# Minibinder variants against a tail assembly chaperone

Our target is the tail assembly chaperone E/41/14-like protein, with this sequence: MARVVDITDKLSFEGNPSLKIKGKKLEVNADAPTMLKVMGLMGSDDPGINEILTTYNMLFPDKSKEEIEKLKLDFNDLIVVVHEAIDLITGETNAQGEQ

We start from this 81-residue minibinder: GEREYEAFKVRARAAIAEGQRAVERLKREVARKGKANSIKEQVQVLFIRAYINALKDALAAGDRKSAVGRYNILKRALRRV

Modelled complex:
């Protein structure tokens, strides 16, 4: 007989986190499939700007990207946004702001 | 001036070396913890390598403004390691 184990109680079901920029709350994809895609970039021999931009497109839902585009950020600021999203999803954030 | 930029380049090369050492430490953590338990470290390796290479490219091109910005991003990432 096939075994069935209900693990619902062992899961947190935490939703996606968000960044706040100029009062706008911007959802960041933190689910496991997205993280696996970001980690797929580990195969790059020479990661650089292209990998940062690819990550931007993976981490931010279209709705978040639309809001970010309205901000008209320069290139360095966009890299900062990606960096902060990476910090958020890798568990560097704490509700107490221990940054 | 030129003297300030030469001093900056020394700091930038030191930050690159710091980043390279951080990557090696993080790779050892990945090996110790296994891939399933080290997703943060693997992501950090990817991005620190990307920031190192972006900074190297700006230095090689003589693009001072880009080099300063990319240096700051690399240093920011290294504070979290």
């Amino acid at each position: 007989m096939a075994r069935v184990v209900d693990i619902t109680d062992k899961l947190s079901f935490e939703g996606n986190p968000s960044l706040k920029i100029k009062g706008k709350k911007l959802e960041v994809n933190a689910d496991a499939p997205t993280m696996l895609k970001v980690m797929g970039l580990m195969g790059s021999d020479d990661p650089g700007i292209n990998e940062i931009l690819t990550t931007y497109n993976m981490l931010f839902p279209d709705k978040s990207k639309e809001e970010i585009e309205k901000l008209k950020l320069d290139f360095n600021d966009l890299i900062v946004v990606v960096h902060e999203a990476i910090d958020l999803i890798t568990g560097e954030t704490n509700a107490q702001g221990e940054q | 001036g030129e003297r300030e930029y030469e001093a900056f380049k020394v700091r930038a090369r030191a930050a690159i070396a710091e980043g390279q050492r951080a990557v090696e430490r993080l790779k050892r953590e990945v090996a110790r913890k296994g891939k399933a338990n080290s997703i943060k470290e693997q992501v950090q390796v990817l991005f620190i390598r990307a920031y190192i290479n972006a900074l190297k490219d700006a230095l090689a091109a003589g693009d001072r403004k880009s080099a300063v910005g990319r240096y700051n991003i690399l240093k920011r990432a290294l504070r979290r390691v």

Every complex we discuss is a computed model, so the structures and the binding outcomes are predictions rather than measurements.

Round 1. We begin with K40T/F47R, both in the binder's second helix, and predicted binding is reduced. In the starting design, Lys40 lies against the target's Thr90 and forms a salt bridge with its Glu92, while Phe47 rests among target residues Ile52, Thr55 and Ile86. The variant cannot be placed reliably on the target, so we have no new contacts to compare. A charged arginine would plausibly be unwelcome in that largely nonpolar patch, but we cannot separate the two replacements.

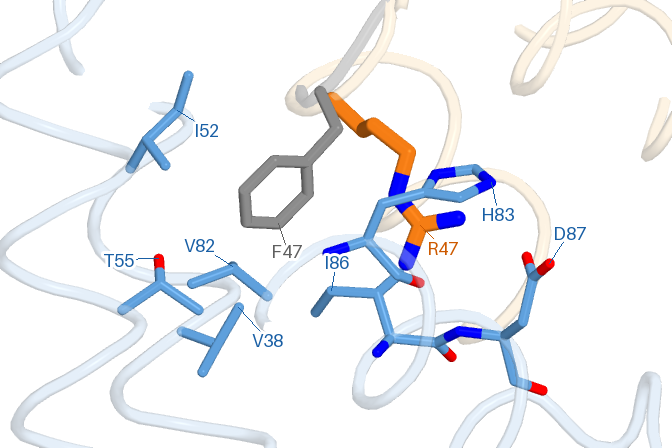
F47R, with the variant laid onto the earlier design's pose, shows the old side chain in gray, the new one in orange and target residues including Ile52, Thr55 and Ile86 in blue. Here and below, any dashes link polar atoms that lie close in one sampled model; some don't hold up in repeat predictions, and the text doesn't count them.

Round 2. On its own, K40L is predicted to be tolerated. Leucine keeps the contact with the target's Thr90 and gives up the salt bridge to its Glu92. Elsewhere, binder Arg80 now leans against target Asp87, and binder Val45 loses touch with target Met42. The salt bridge at position 40 therefore seems dispensable. With nothing gained overall, the starting sequence remains the best design so far.

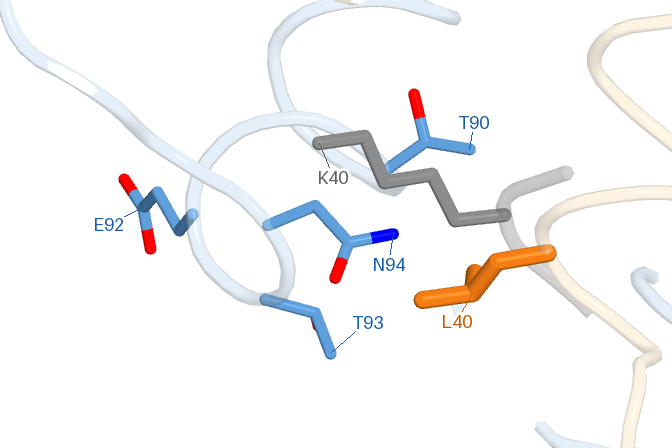
K40L is shown beside target residues Thr90 and Glu92.

Round 3. With N53H/I73V, predicted affinity falls. Asn53, in the binder's second helix, normally hydrogen-bonds to the target's Asp46 and to the backbone of its Pro47. Ile73, in the third helix, touches target Ile79. The variant's position is uncertain, so we can only infer the cause: histidine may not reproduce the asparagine's hydrogen bonds, the shorter valine may not reach its partner, or both.

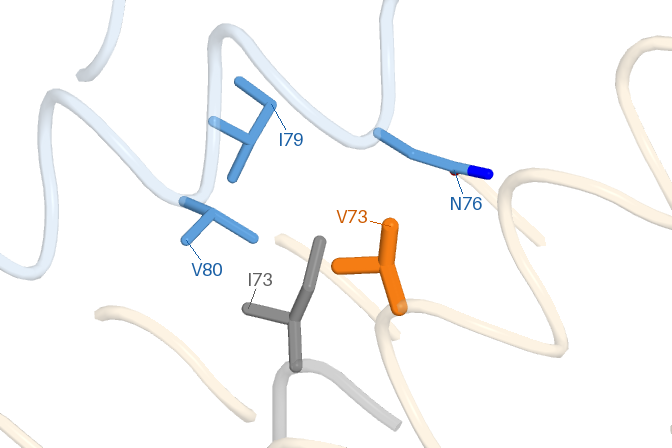
I73V is shown with target residues Asn76, Ile79 and Val80.

Round 4. The replacement Q42F, in the second helix, underperforms in silico. The original glutamine lies against the target's Met39, and with phenylalanine no dependable arrangement of the complex emerges. Aromatic rings often sit well beside methionine, so the old contact does not explain this result.

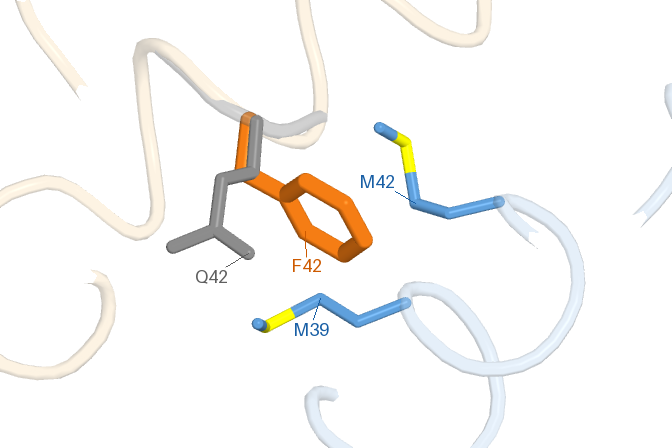
Q42F, laid onto the earlier design's pose, appears beside target residues Met39 and Met42.

Round 5. R49E reverses a charge in the second helix and is predicted to be damaging. Binder Arg49 donates a hydrogen bond to the backbone of target Asp45 and lies along target Pro47, both in a loop. We get no trustworthy placement for the glutamate variant. Glutamate's side chain cannot donate that bond, however, and its negative charge may be repelled by the loop's Asp45 and Asp46.

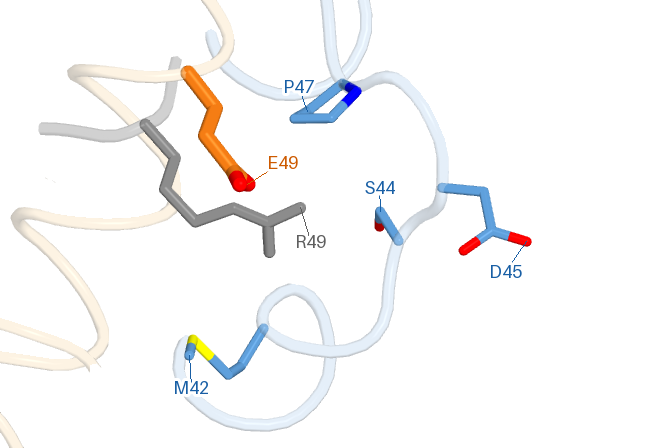
R49E is shown with target residues Ser44, Asp45 and Pro47.

Round 6. One helical turn along comes N53F, and the modelled interface deteriorates. Phenylalanine removes the amide that hydrogen-bonds to target Asp46 and the backbone of target Pro47, and the binder no longer settles into a clear position. Because this replacement comes alone, we can assign the loss to position 53. Together with the histidine in round 3, it suggests that a small amide suits this loop better than a ring does.

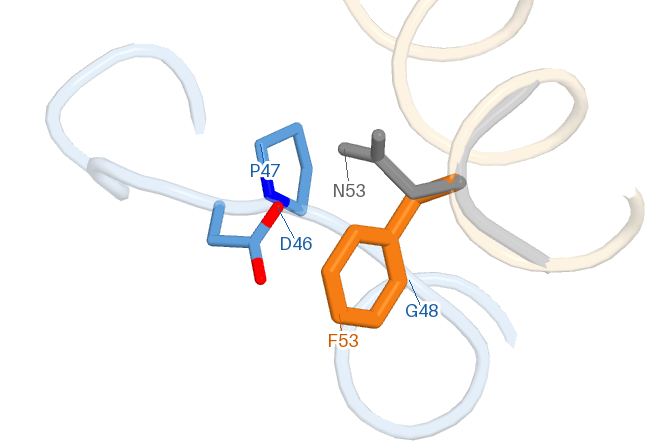
N53F, laid onto the earlier design's pose, appears with target residues Asp46, Pro47 and Gly48.

Round 7. Under K40E, predicted affinity falls. The lysine that pairs with the target's Glu92 becomes an acid itself, and the modelled complex is too uncertain to read contacts from. Recall that leucine is tolerated here without any salt bridge. The likelier problem, then, is repulsion between like charges.

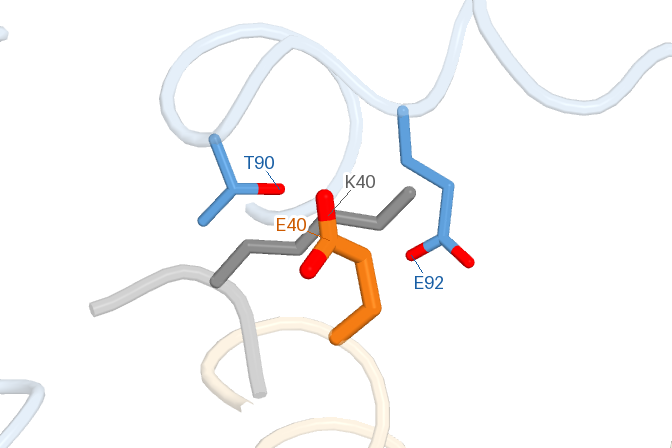
K40E is shown next to target residues Thr90 and Glu92.

Round 8. Next is Y51R, in the second helix, and predicted binding is reduced. Binder Tyr51 rests on the target's Ile52, whereas the arginine variant has no well-defined docking. An aromatic ring offers a broad surface to a nonpolar side chain, and a flexible, charged arginine is probably a poor substitute.

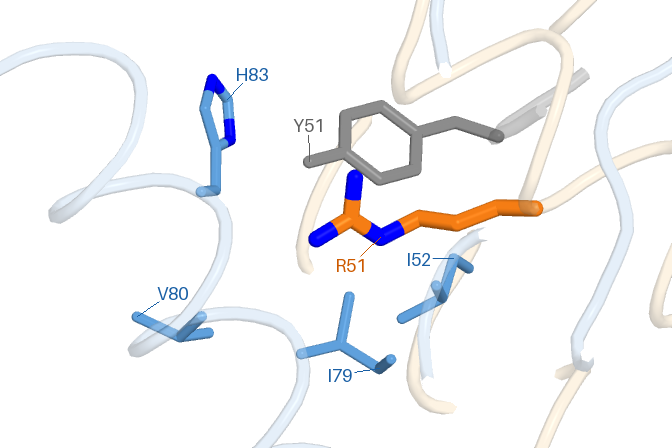
Y51R is shown with target residues Ile52, Ile79 and His83.

Round 9. V45I/F47W enlarges two hydrophobic side chains in the second helix, and the variant underperforms in silico. Beforehand, binder Val45 touches target Met42, and binder Phe47 meets target Ile52, Thr55 and Ile86. Afterwards, we cannot say with confidence where the binder sits. Crowding by either larger side chain is one possible reason. The starting sequence is still the best design so far.

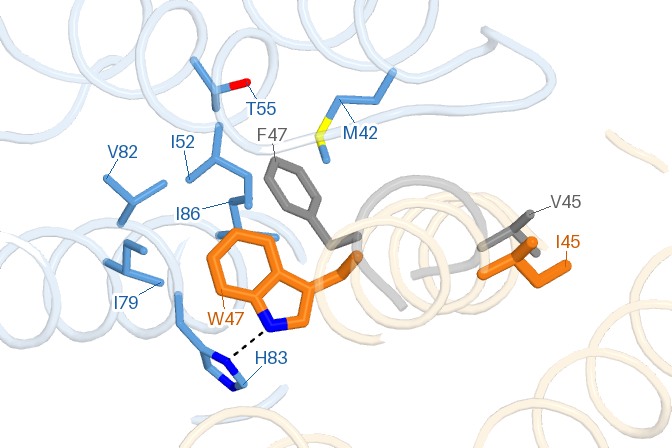
V45I/F47W is shown with target residues including Met42, Ile52, Thr55 and Ile86.

Round 10. With L46F/I73N, predicted affinity rises sharply. In the second helix, Leu46 contacts target Val38, Leu41, Met42 and Pro47. Phe46 lets go of Val38, keeps the others and reaches target Glu51 and Ile52. In the third helix, Ile73's contact with target Ile79 gives way to a hydrogen bond from Asn73 to target Asn76. The whole binder also shifts. Its Phe47 and Tyr51 now meet target Ile79, and its Arg70 meets target Asn76, while its Gln42, Val45 and Phe47 part from target Met39, Met42 and Thr55, respectively. The larger ring may fill the nonpolar patch more fully, and the asparagine may leave Ile79 free for the binder's aromatic residues, but neither replacement can take the credit alone. We carry both forward.

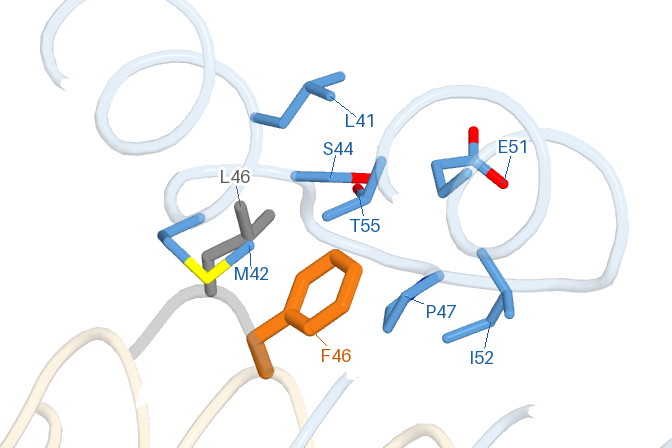
L46F is shown among target residues including Leu41, Met42, Pro47, Glu51 and Ile52.

Round 11. G69A/R70K, in the third helix, is predicted to be severely damaging. Binder Gly69 only grazes the target's Asn76, and alanine there has no consistent partner on the target. Lys70 lies against Asn76 as the arginine does, and binder Ala50 even gains a contact with target Ile79. These modest differences do not explain so large a loss. Neither replacement is kept.

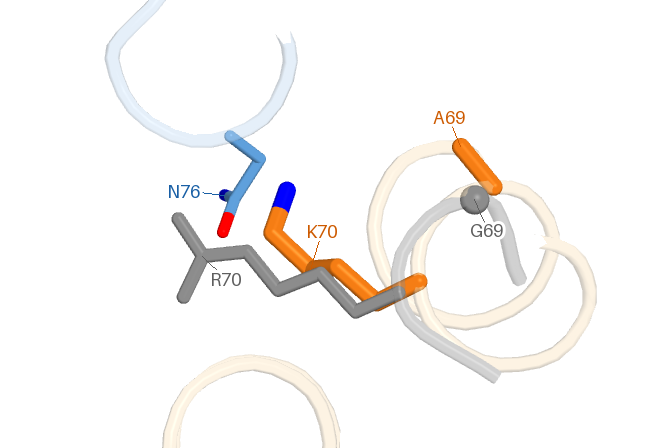
G69A/R70K is shown beside target residue Asn76.

Round 12. Back in the second helix we have A50V, and the modelled interface improves. Alanine only just reaches the target's Pro47, Ile52 and Ile79, whereas valine sits firmly against each of them. Its branched, nonpolar side chain probably fills space that alanine leaves empty. Here the gain belongs to a single replacement, and Val50 joins the best design so far.

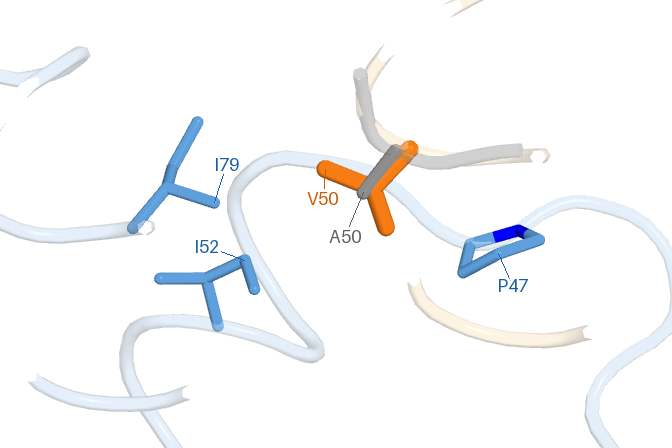
A50V is shown with target residues Pro47, Ile52 and Ile79.

Round 13. For N73D/R76K, both in the third helix, predicted binding is reduced. In the best design so far, Asn73 now only brushes target Asn76 and Val80, and binder Arg76 lightly touches that same valine. In the variant, Asp73 retains just a faint contact with Val80, and Lys76 makes no lasting contact. An acid beside a nonpolar residue could be costly, but such weak contacts leave the cause unclear. We keep neither replacement.

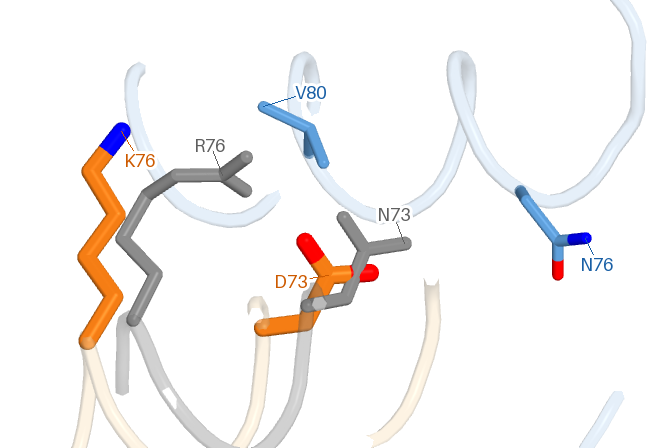
N73D/R76K is shown with target residues Asn76 and Val80.

Round 14. R70A/R80K, also in the third helix, outperforms the best design so far in silico. Binder Arg70 lies against target Asn76, which alanine hardly reaches. Binder Arg80 hydrogen-bonds to target His83 and forms salt bridges with target Glu84 and Asp87, yet lysine holds on to none of them. In exchange, the backbone of binder Ser66 hydrogen-bonds to target Asn76, and binder Asn73 bonds to that residue's backbone. Perhaps the helix seats better around Asn76, and the salt bridges contribute little, as is common near water. We cannot tell which replacement matters, and both go forward.

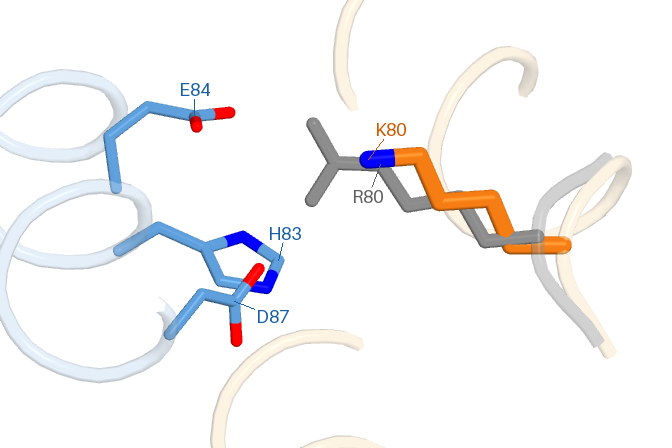
R80K is shown with target residues His83, Glu84 and Asp87.

Round 15. With K35E/K40H, predicted binding is essentially unchanged. Position 35 lies in a binder loop and has no regular contact with the target as either lysine or glutamate. His40 rests against target Glu92 just as Lys40 now does, though binder Gln42 loses a contact it has since regained with target Met39. As in round 2, position 40 appears to manage without lysine. The best design so far stays as it is.

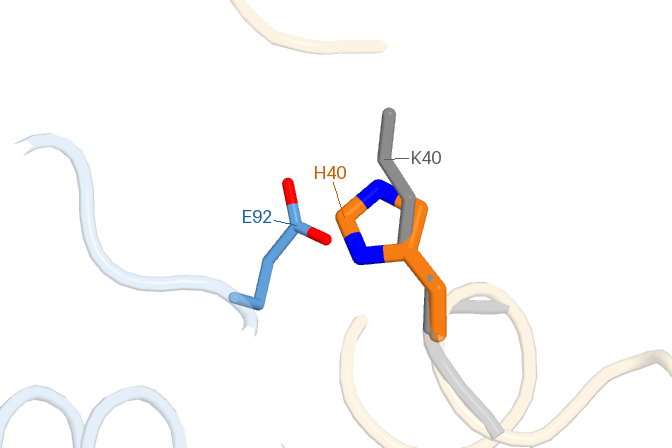
K40H is shown beside target residue Glu92.

Round 16. F47D/N73H changes both the second and third helices, and predicted affinity falls steeply. By now binder Phe47 nestles among target Ile79, Val82, His83 and Ile86, and binder Asn73 bonds to the backbone of target Asn76. The variant yields no credible binding geometry. Putting a small, charged aspartate into that mostly hydrophobic site is a likely cause, although histidine may also disrupt the hydrogen bond. Both replacements are set aside.

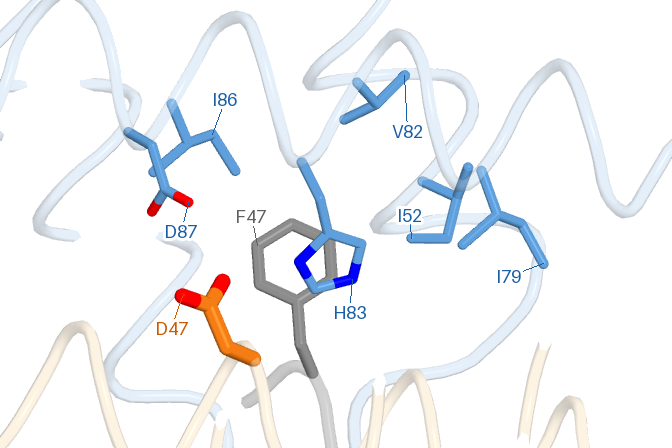
F47D is shown among target residues including Ile79, Val82, His83 and Ile86.

The best design overall is the one from round 14. It carries L46F/A50V/R70A/I73N/R80K, and its predicted binding is greatly improved over the start, with a confidently modelled interface.

Here is its sequence: GEREYEAFKVRARAAIAEGQRAVERLKREVARKGKANSIKEQVQVFFIRVYINALKDALAAGDRKSAVGAYNNLKRALRKV

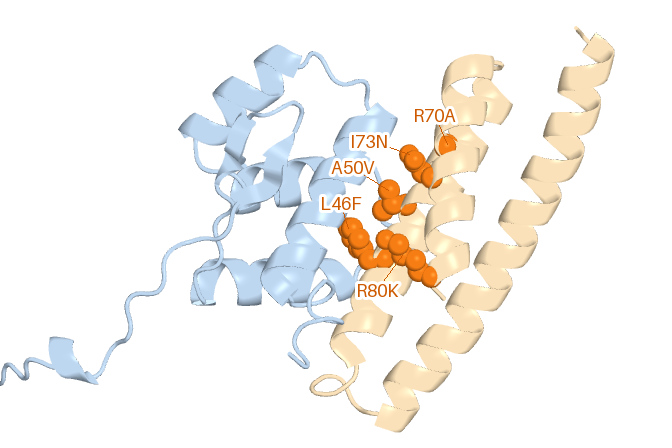
The whole final complex is shown with the target in pale blue, the binder in pale orange and the side chains that differ from the start as orange spheres.

So what does this target want from a binder? The predictions favor a hydrophobic face on the binder's second helix. Phe46 covers the target's Leu41, Met42, Pro47 and Ile52, though its apparent benefit is seen only together with Asn73. Position 50 does better with valine than alanine against target Pro47, Ile52 and Ile79. The aromatic Phe47 and Tyr51 meet target Ile79 and His83, with the tyrosine also hydrogen-bonding to that histidine. Binder Ile39 and Val43 extend this face, but neither is varied here.

Around that core, the predictions favor polar side chains that can hydrogen-bond to the target's backbone. Binder Arg49 and Asn53 hold the target loop from Ser44 to Pro47, while binder Asn73, joined by the backbone of Ser66, engages target Asn76. Salt bridges from binder positions 40 and 80 appear optional.

The predictions argue against glutamate at binder positions 40 and 49, phenylalanine at 42 and 53, and arginine at 51. On the less direct evidence of paired replacements, they also disfavor G69A/R70K, N73D/R76K and any exchange of Phe47 for arginine, aspartate or tryptophan.